Single replacements in an antibody Fv directed at a Stenotrophomonas phage tail assembly protein

Target, the phage tail assembly protein (possibly one domain of it): MLRLARTNTVHLPVELRIPTDQPNVFATGTIQCQVKILAREEIKAIQDNPVEDEEYLRKILVSVAGLGDADGKAIEGDAALEEVFNGPFFAFLQPAIIGAYFDQFGRAHVKNSKPSRGR

Starting Fv: VH: QVQLVQSGAEVKKPGSSVKVSCKASGGTLSNPVDSWVRQAPGQGLEYLGWIVPEMGETKYNEKFKGRVTITADKSTSTAYMELSSLRSEDTAVYYCARSNGILLPFFNGGEYWGQGTMVTVSS VL: DVVMTQSPLSLPVTLGQPASISCRSSQSLYHFFLDNLLYWFQQRPGQSPRRLIYKAKHRDSGVPDRFSGSGSGTDFTLKISRVEAEDVGVYYCMQSLEFPLTFGQGTKLEIK

The predicted pose of the binder on its target:
């Protein structure tokens, strides 16, 4: 028996590969996101009136866990969301999260997306 | 508005390499994708690959089998396409194109185009 | 690779008359969240390509409203309601769903 979630919020693991200050050295890992499943009418509204990708992400992203600062201190709650949207690594975090979302919950896999695997 | 200015025309010998530059100016794309397309004389358009300059991530058309390298210098808003082991069939106009693509750059293909760079490969 | 097939390849049109260009893909370009990842470009003689239509039906800024795009899945159409002299050039469709991005062969529009 297939059981559906009680809420429209589900778990999304997101793999990351973020460059460091060292040549060809990357910080890699998986963060854990809580994301909304948009209703059909919400998806259609976006298709009829496209929004910038960041605005799309703001509609779906609820929480982020598994981020740390340079000292290894956890970045949690609203601070984690602030890091995704306004932090210096937004260009790596945002594409990874929304790419994982579309691949996990889309009917067709987008093969023109950024590679999700290191090699 | 965003303007893309490419380096000048080049004449190259078979077996050599060419590096074409594409400088963006006049506007702001917060995390642009730089794409490269070529057009042989009298022919259609052929896609080479892309780079996301902020991330350094690239993807290349397998038809070129590692002969294409795309790089970017964020500090100068300039992208580069290098094609190695040149052949006469590589004679074409090479275009850079950009679009705003912070999250999914490949979905907004070809919003702005450079003027093109003619590369002629002859002995 | 996704094959993009345009018809006609040559399109002579009387000034002021409508024009229609067909583009067919070898697989569906529809994405549930992203819509149809299909684009139309115009290349005037001696110029770089210019994007006219994105995601099958949305006109870019500065594109005249006589241009419209329609279609879904595998079959797409670019229409020009009243052709003007400045519309002479080659028109390309392109898909961005699957890498490498691929173009149709082009449709050369001429005033007869």
């Amino acid at each position: 028996m297939l059981r559906l979630a009680r809420t429209n919020t589900v778990h999304l693991p997101v793999e990351l590969r973020i460059p460091t200050d060292q040549p060809n050295v990357f910080a890699t890992g998986t963060i854990q996101c809580q994301v909304k499943i948009l209703a059909r009418e919400e998806i259609k509204a976006i298709q009829d009136n496209p929004v910038e990708d960041e605005e799309y992400l703001r509609k779906i992203l609820v929480s982020v866990a598994g981020l740390g600062d340079a000292d290894g201190k956890a970045i949690e709650g609203d601070a984690a969301l602030e890091e995704v949207f306004n932090g210096p690594f937004f260009a790596f975090l945002q594409p990874a999260i929304i790419g994982a979302y579309f691949d996990q919950f889309g009917r067709a896999h987008v093969k023109n997306s950024k590679p999700s695997r290191g090699r | 508005q965003v303007q893309l200015v490419q380096s000048g025309a080049e004449v190259k010998k078979p077996g050599s390499s060419v590096k074409v530059s594409c400088k963006a100016s006049g506007g702001t794309l917060s995390n642009p994708v730089d794409s490269w397309v070529r057009q042989a004389p009298g022919q259609g358009l052929e896609y080479l690959g892309w780079i996301v300059p902020e991330m350094g991530e690239t993807k290349y058309n397998e038809k070129f089998k590692g002969r294409v390298t795309i790089t970017a210098d964020k500090s100068t808003s300039t992208a580069y396409m290098e094609l190695s082991s040149l052949r006469s069939e590589d004679t074409a106009v090479y275009y850079c194109a950009r679009s705003n693509g912070i999250l999914l750059p490949f979905f907004n293909g070809g919003e702005y185009w450079g003027q093109g760079t003619m590369v002629t490969v002859s002995s | 690779d996704v094959v993009m097939t345009q018809s006609p390849l040559s399109l002579p049109v009387t000034l002021g008359q409508p024009a229609s260009i067909s583009c067919r893909s070898s697989q569906s370009l529809y994405h549930f969240f992203l819509d149809n990842l299909l684009y139309w470009f115009q290349q005037r003689p001696g110029q770089s390509p210019r994007r006219l239509i994105y995601k099958a039906k949305h006109r870019d800024s500065g594109v005249p409203d006589r241009f419209s795009g329609s279609g879904s899945g595998t079959d797409f159409t670019l229409k020009i309601s009243r052709v003007e002299a400045e519309d002479v050039g080659v028109y390309y469709c392109m898909q961005s769903l699957e890498f490498p991005l691929t173009f149709g062969q082009g449709t050369k529009l001429e005033i007869k």

Binder residues carry the prefix H: (heavy) or L: (light), target residues carry none, and numbering is sequential along each chain. Every structure was predicted and every binding outcome inferred from those predictions; nothing was measured.

In the starting model, CDR-L1 lay against a largely hydrophobic, helical surface that included I43, Y56, Y101, F102 and F105. Beside it ran a more polar stretch, where CDR-L2 met Q47, D48 and P50, and CDR-H3 met E52 and D53. Other contacts reached A91, F92 and the segment V110 to S113. Each trial was compared with the baseline, the best design up to that point.

Trial 1. H:F107S replaced a CDR-H3 phenylalanine that rested against F102. The predicted effect on binding, judged against the starting design, was an improvement. The serine formed a hydrogen bond to D53, while H:V33 and H:V52 gained contact with K114, and H:E57 with P115. A small hydroxyl group probably suited the nearby carboxylate better than a bulky ring. The replacement was carried forward.

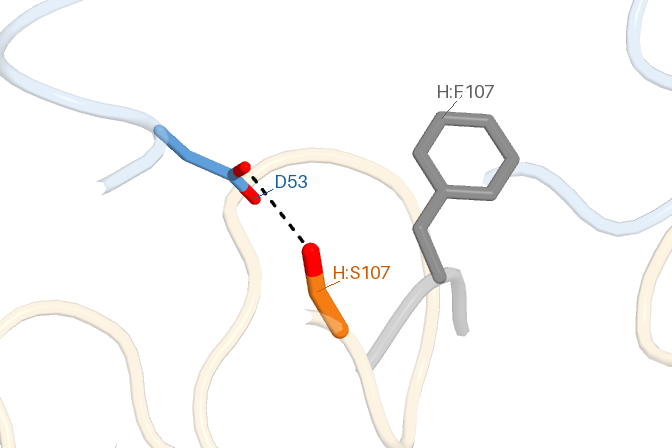
H:F107S beside D53, with the old binder laid onto the new pose (old side chain gray, new side chain orange, target residues blue). In every panel, a dashed line is a polar contact in that particular model; the text counts only contacts that most of the models share.

Trial 2. H:I102N altered a CDR-H3 isoleucine that contacted D53, Q94 and P95 and hydrogen-bonded through its backbone to D53 and K114. The variant's modelled binding was weaker than that of the baseline. Asparagine only grazed D53, and although the H:A-adjacent loop residue H:L103 gained a backbone bond to D53, H:S107 lost its own bond there and K114 lost its packing with H:V33 and H:V52. The nonpolar isoleucine probably helped seat the loop, and it was retained.

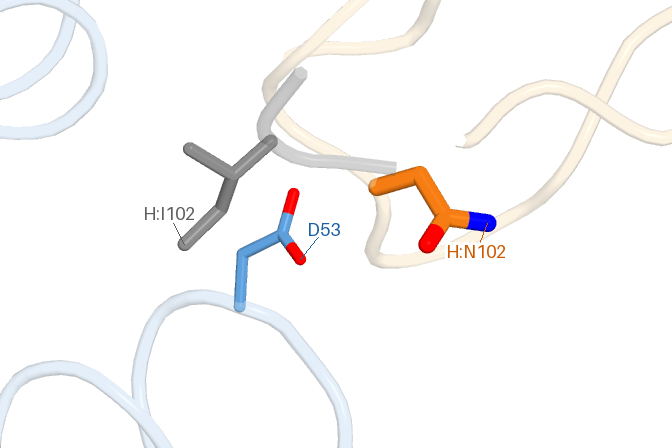
H:I102N beside D53, with the old binder laid onto the new pose.

Trial 3. H:S107D exchanged the serine bonded to D53 for aspartate. Affinity was estimated to be far lower than that of the baseline. The variant could not be placed reliably on the target, so repulsion between the new carboxylate and D53 was only a plausible explanation. Serine stayed.

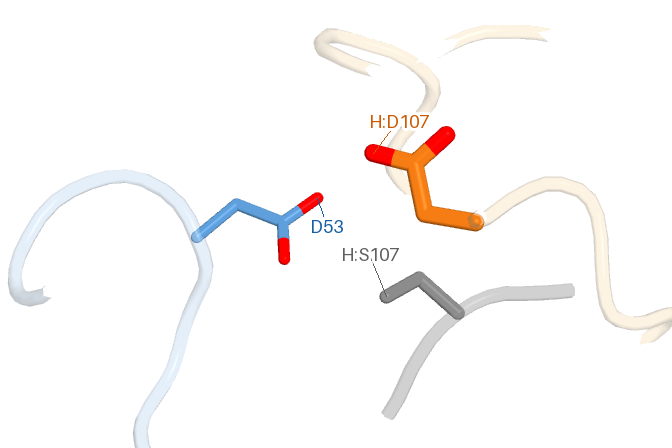
H:S107D beside D53, with the variant laid onto the earlier design's pose.

Trial 4. L:H58S replaced a CDR-L2 histidine that bonded to the Q47 backbone and lay against D48 and P50. The computed effect on binding was a large reduction. No dependable model of the complex emerged, but serine was presumably too short to supply both the bond and the ring's packing. Histidine was kept.

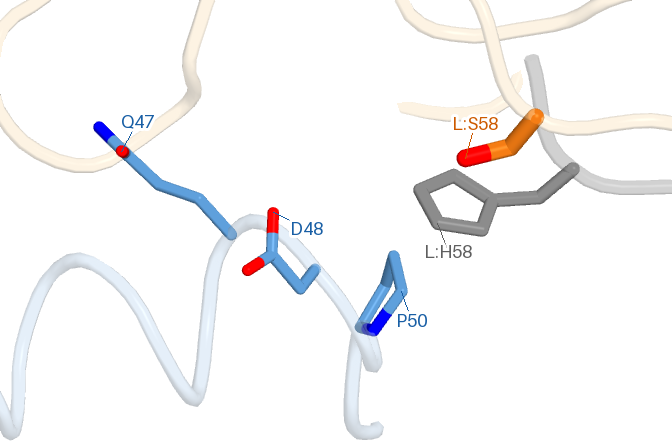
L:H58S with Q47, D48 and P50.

Trial 5. H:S107E put glutamate in place of the serine that bonded to D53. Predicted binding was much weaker than that of the baseline, which was left unchanged. The binding geometry was again uncertain. Since both acids fared alike despite their different lengths, negative charge near D53 was the likely common cause.

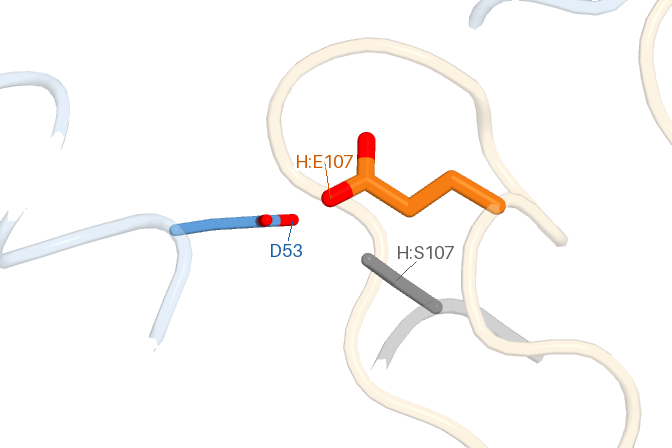
H:S107E beside D53, with the variant laid onto the earlier design's pose.

Trial 6. L:L34M changed a CDR-L1 leucine in contact with F102. Estimated affinity was lower than that of the baseline. Methionine still reached F102, but H:S107 lost its bond to D53, and H:V33 and H:W50 lost contact with K114. The flexible, unbranched side chain may have positioned the Fv less precisely. Leucine remained.

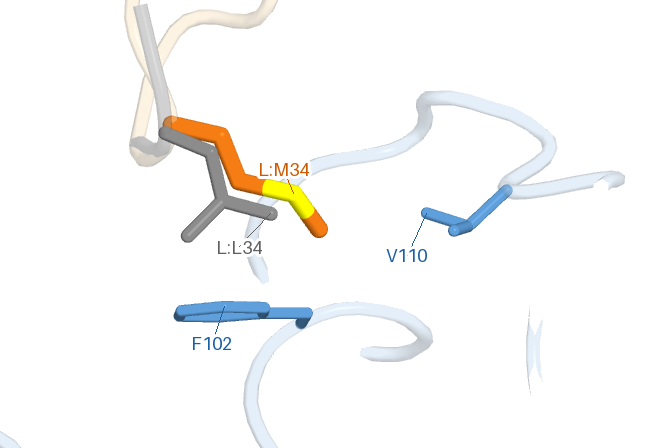
L:L34M with F102 and V110.

Trial 7. L:D35G removed a CDR-L1 aspartate side chain that leaned on Q47. Its effect on predicted binding was an improvement. Glycine hardly met Q47, but L:Y30 now packed against that residue. The H:V33 contact with K114, the H:E57 contact with P115 and the backbone bond between L:L97 and K111 disappeared. Glycine may have let the loop settle, or spared it the cost of burying an unpaired charge. This variant became the baseline.

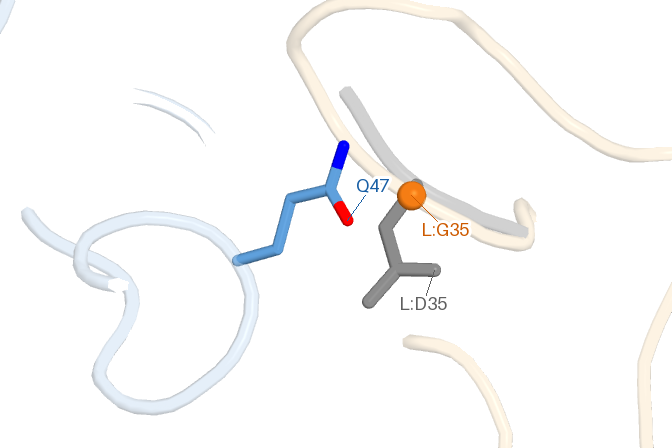
L:D35G beside Q47.

Trial 8. L:L34V shortened the leucine lying against F102. Modelled binding was far weaker than that of the baseline, and the replacement was dropped. Valine also touched F102, so the contacts did not explain the loss. Its shorter reach and branching next to the backbone may have given a poorer fit.

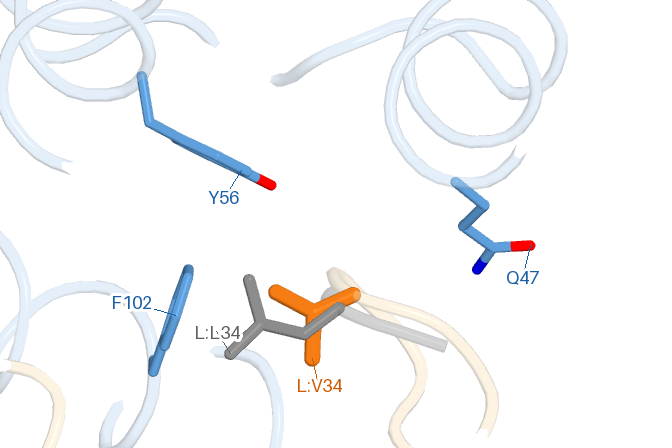
L:L34V with Q47, Y56 and F102.

Trial 9. H:K59D reversed the charge of a CDR-H2 lysine that had initially bonded to the K111 backbone but by now had no consistent partner. Affinity was estimated to be close to that of the baseline. Aspartate made no lasting contact either, which probably explained the indifference to charge. Lysine was retained.

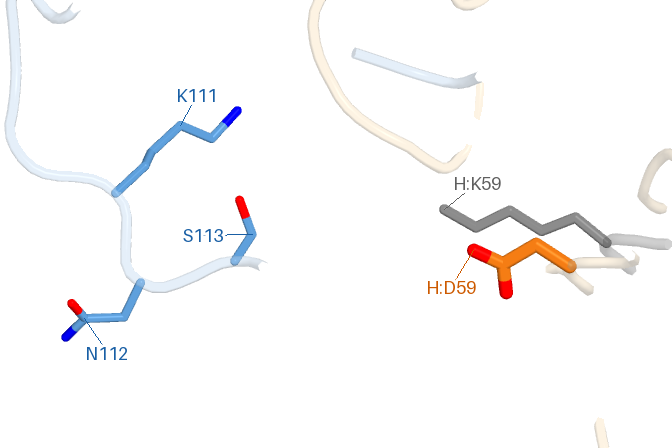
H:K59D with K111, N112 and S113.

Trial 10. H:F106Y added a hydroxyl to a CDR-H3 phenylalanine that had no persistent target contact in the baseline. The computed effect was an improvement in binding. The Fv shifted on the target and H:N31 came against F90, yet the tyrosine itself found no stable partner. The benefit may have been indirect, as the contacts left its origin unclear. The replacement was adopted.

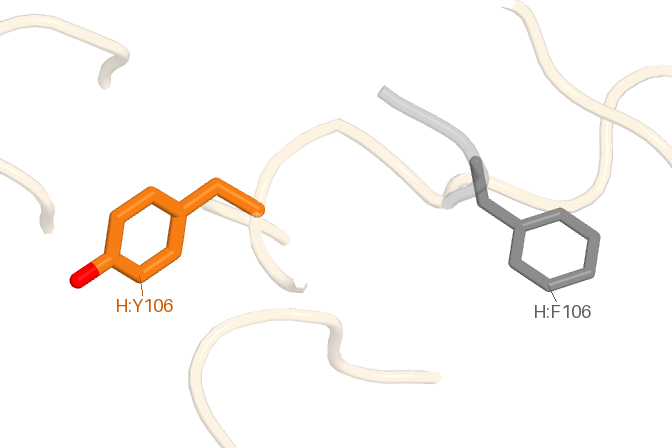
H:F106Y, with the old binder laid onto the new pose and no target residue near enough to draw.

Trial 11. H:N31Q lengthened the CDR-H1 asparagine that touched F90. Predicted binding was much weaker than that of the baseline. Glutamine contacted F90 and A91 and bonded to Q94; H:Y106 also engaged D103 and R107, and L:H31 bonded to the F102 backbone. However, packing was lost between H:E54 and F90, L:Y30 and Q47, and L:F33 and Y56. Those losses may have outweighed the new bonds, although the contacts did not clearly account for so large a drop. Asparagine stayed.

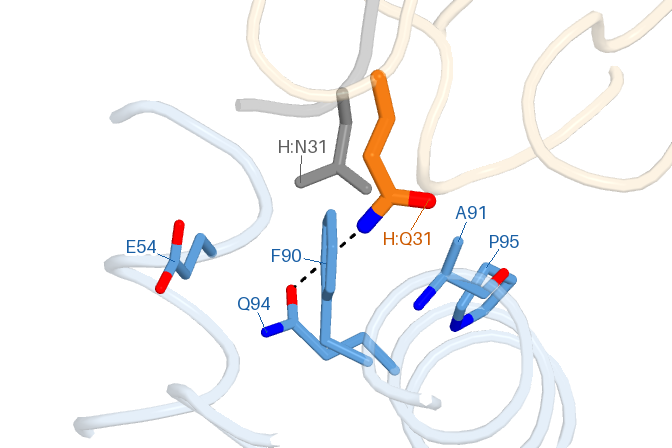
H:N31Q with target residues E54, F90, A91, Q94 and P95.

Trial 12. L:Y54F removed the hydroxyl from a framework tyrosine resting on P50. Estimated affinity was close to that of the baseline. Phenylalanine preserved the contact, suggesting that the ring sufficed against the proline. The baseline was unchanged.

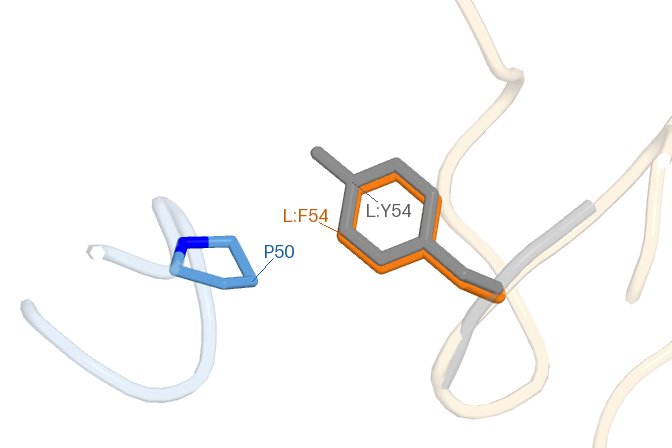
L:Y54F beside P50.

Trial 13. L:Y30E replaced the CDR-L1 tyrosine that both packed against and hydrogen-bonded to Q47. The predicted effect on binding was neutral. Glutamate held no regular contact with the target, so the tyrosine's interactions apparently contributed little on balance. The replacement was not carried forward.

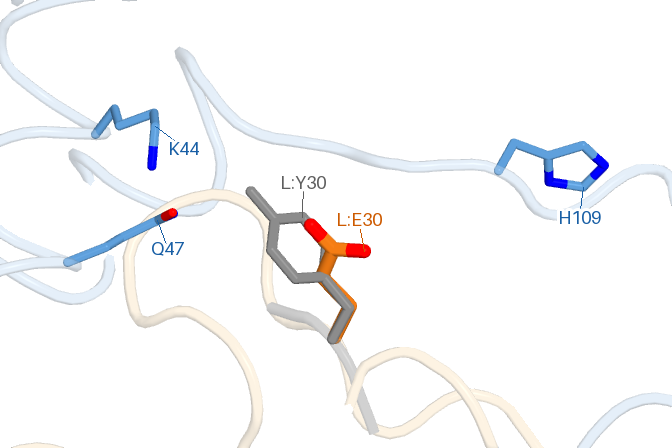
L:Y30E with K44, Q47 and H109.

Trial 14. L:L34P substituted proline for the leucine, which by then touched Y56 as well as F102. Computed binding was far weaker than that of the baseline. Proline merely brushed Q47 and F102, H:N31 and H:E54 parted from F90, and H:S107 lost its bond to D53. Reduced reach and a constrained backbone probably disturbed the fit of both chains. Leucine was kept.

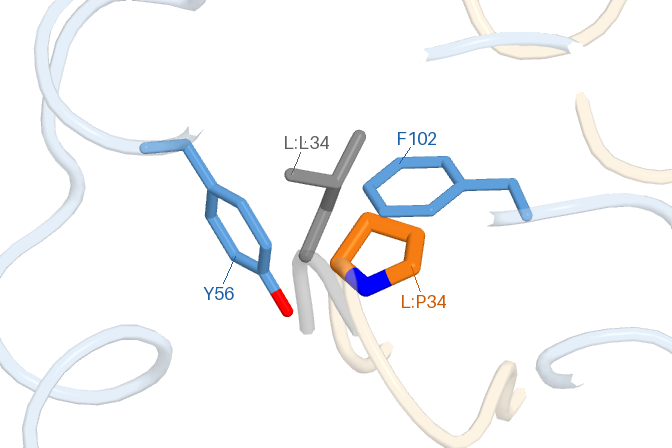
L:L34P with Y56 and F102.

Trial 15. L:Y30K placed lysine at the tyrosine that engaged Q47. Affinity was estimated to be about that of the baseline, which stood. Lysine had no consistent partner, while the L:F33 backbone gained a bond to Q47. Tolerance of either charge suggested that this side chain was peripheral.

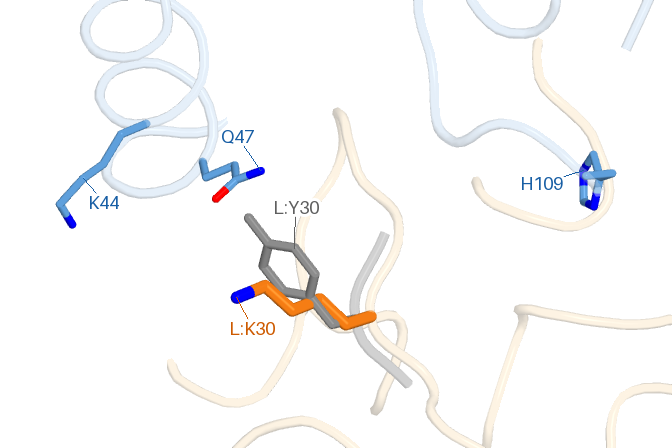
L:Y30K with K44, Q47 and H109.

Trial 16. L:L34F introduced an aromatic ring at the leucine contacting Y56 and F102. Modelled binding was weaker than that of the baseline. Phenylalanine kept both contacts, but its neighbours rearranged: L:F32 traded I43 for F102 and F105, and L:F33 traded I43 and F105 for I46. The extra bulk probably displaced these rings from better positions. Leucine remained.

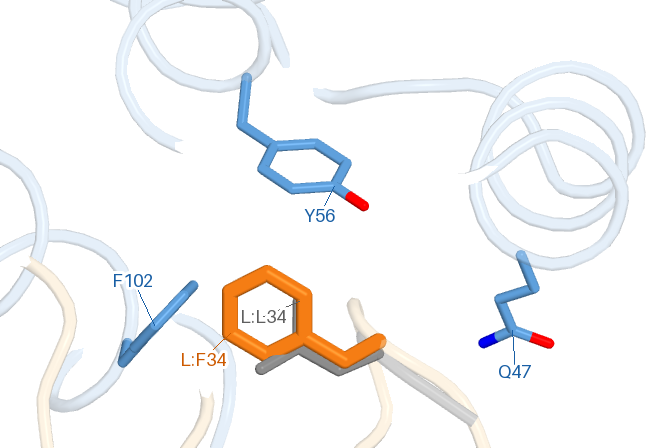
L:L34F with Q47, Y56 and F102.

Trial 17. H:L103A trimmed a CDR-H3 leucine that packed against D53, I98 and F102 and bonded to D53 through its backbone. The predicted effect, judged against the baseline, was an improvement. Alanine kept the backbone bond and the F102 contact. The Fv shifted, and H:Y106 now lay against F102 and R107 and bonded to D103, while H:N31 and H:E54 left F90 and H:M55 left A91. The smaller side chain may have made room for the tyrosine to engage the helix. The replacement was kept.

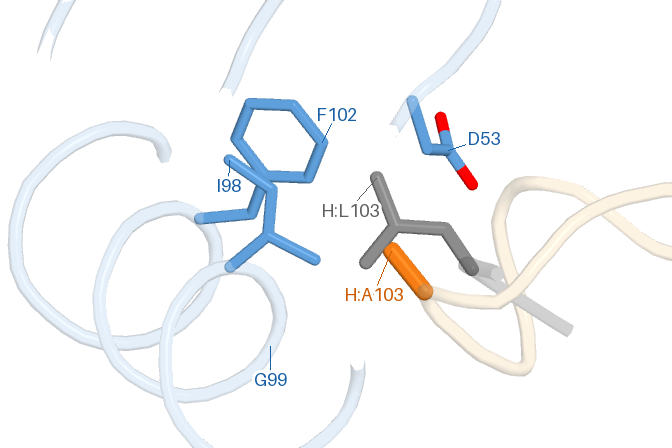
H:L103A with D53, I98, G99 and F102.

The best design overall was H:F107S + L:D35G + H:F106Y + H:L103A. Its predicted binding was far better than that of the starting Fv, and its interface was modelled with confidence.

Final Fv: VH: QVQLVQSGAEVKKPGSSVKVSCKASGGTLSNPVDSWVRQAPGQGLEYLGWIVPEMGETKYNEKFKGRVTITADKSTSTAYMELSSLRSEDTAVYYCARSNGIALPYSNGGEYWGQGTMVTVSS VL: DVVMTQSPLSLPVTLGQPASISCRSSQSLYHFFLGNLLYWFQQRPGQSPRRLIYKAKHRDSGVPDRFSGSGSGTDFTLKISRVEAEDVGVYYCMQSLEFPLTFGQGTKLEIK

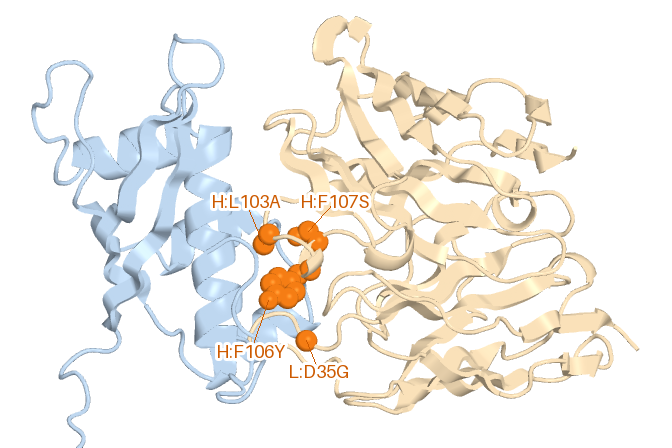
The final complex, with the target pale blue, the binder pale orange and the side chains that differ from the start as orange spheres.

On the hydrophobic surface around F102, the predictions favored leucine at L:34, where shorter, more flexible and bulkier alternatives all fared worse. The rings of L:H31, L:F32 and L:F33 covered much of this surface, although they were never varied. Along the polar stretch, the models favored histidine at L:58 against Q47, D48 and P50, and glycine over aspartate at L:35. In CDR-H3 they preferred nonpolar isoleucine at H:102, small alanine at H:103, tyrosine at H:106 reaching D103 and R107, and neutral serine at H:107 bonding to D53. The salt bridges from L:K57 to D48 and from L:E98 to R107 went untested, while L:30, L:54 and H:59 tolerated the replacements tried. The predictions weighed most heavily against an acid at H:107, valine or proline at L:34, serine at L:58 and glutamine at H:31.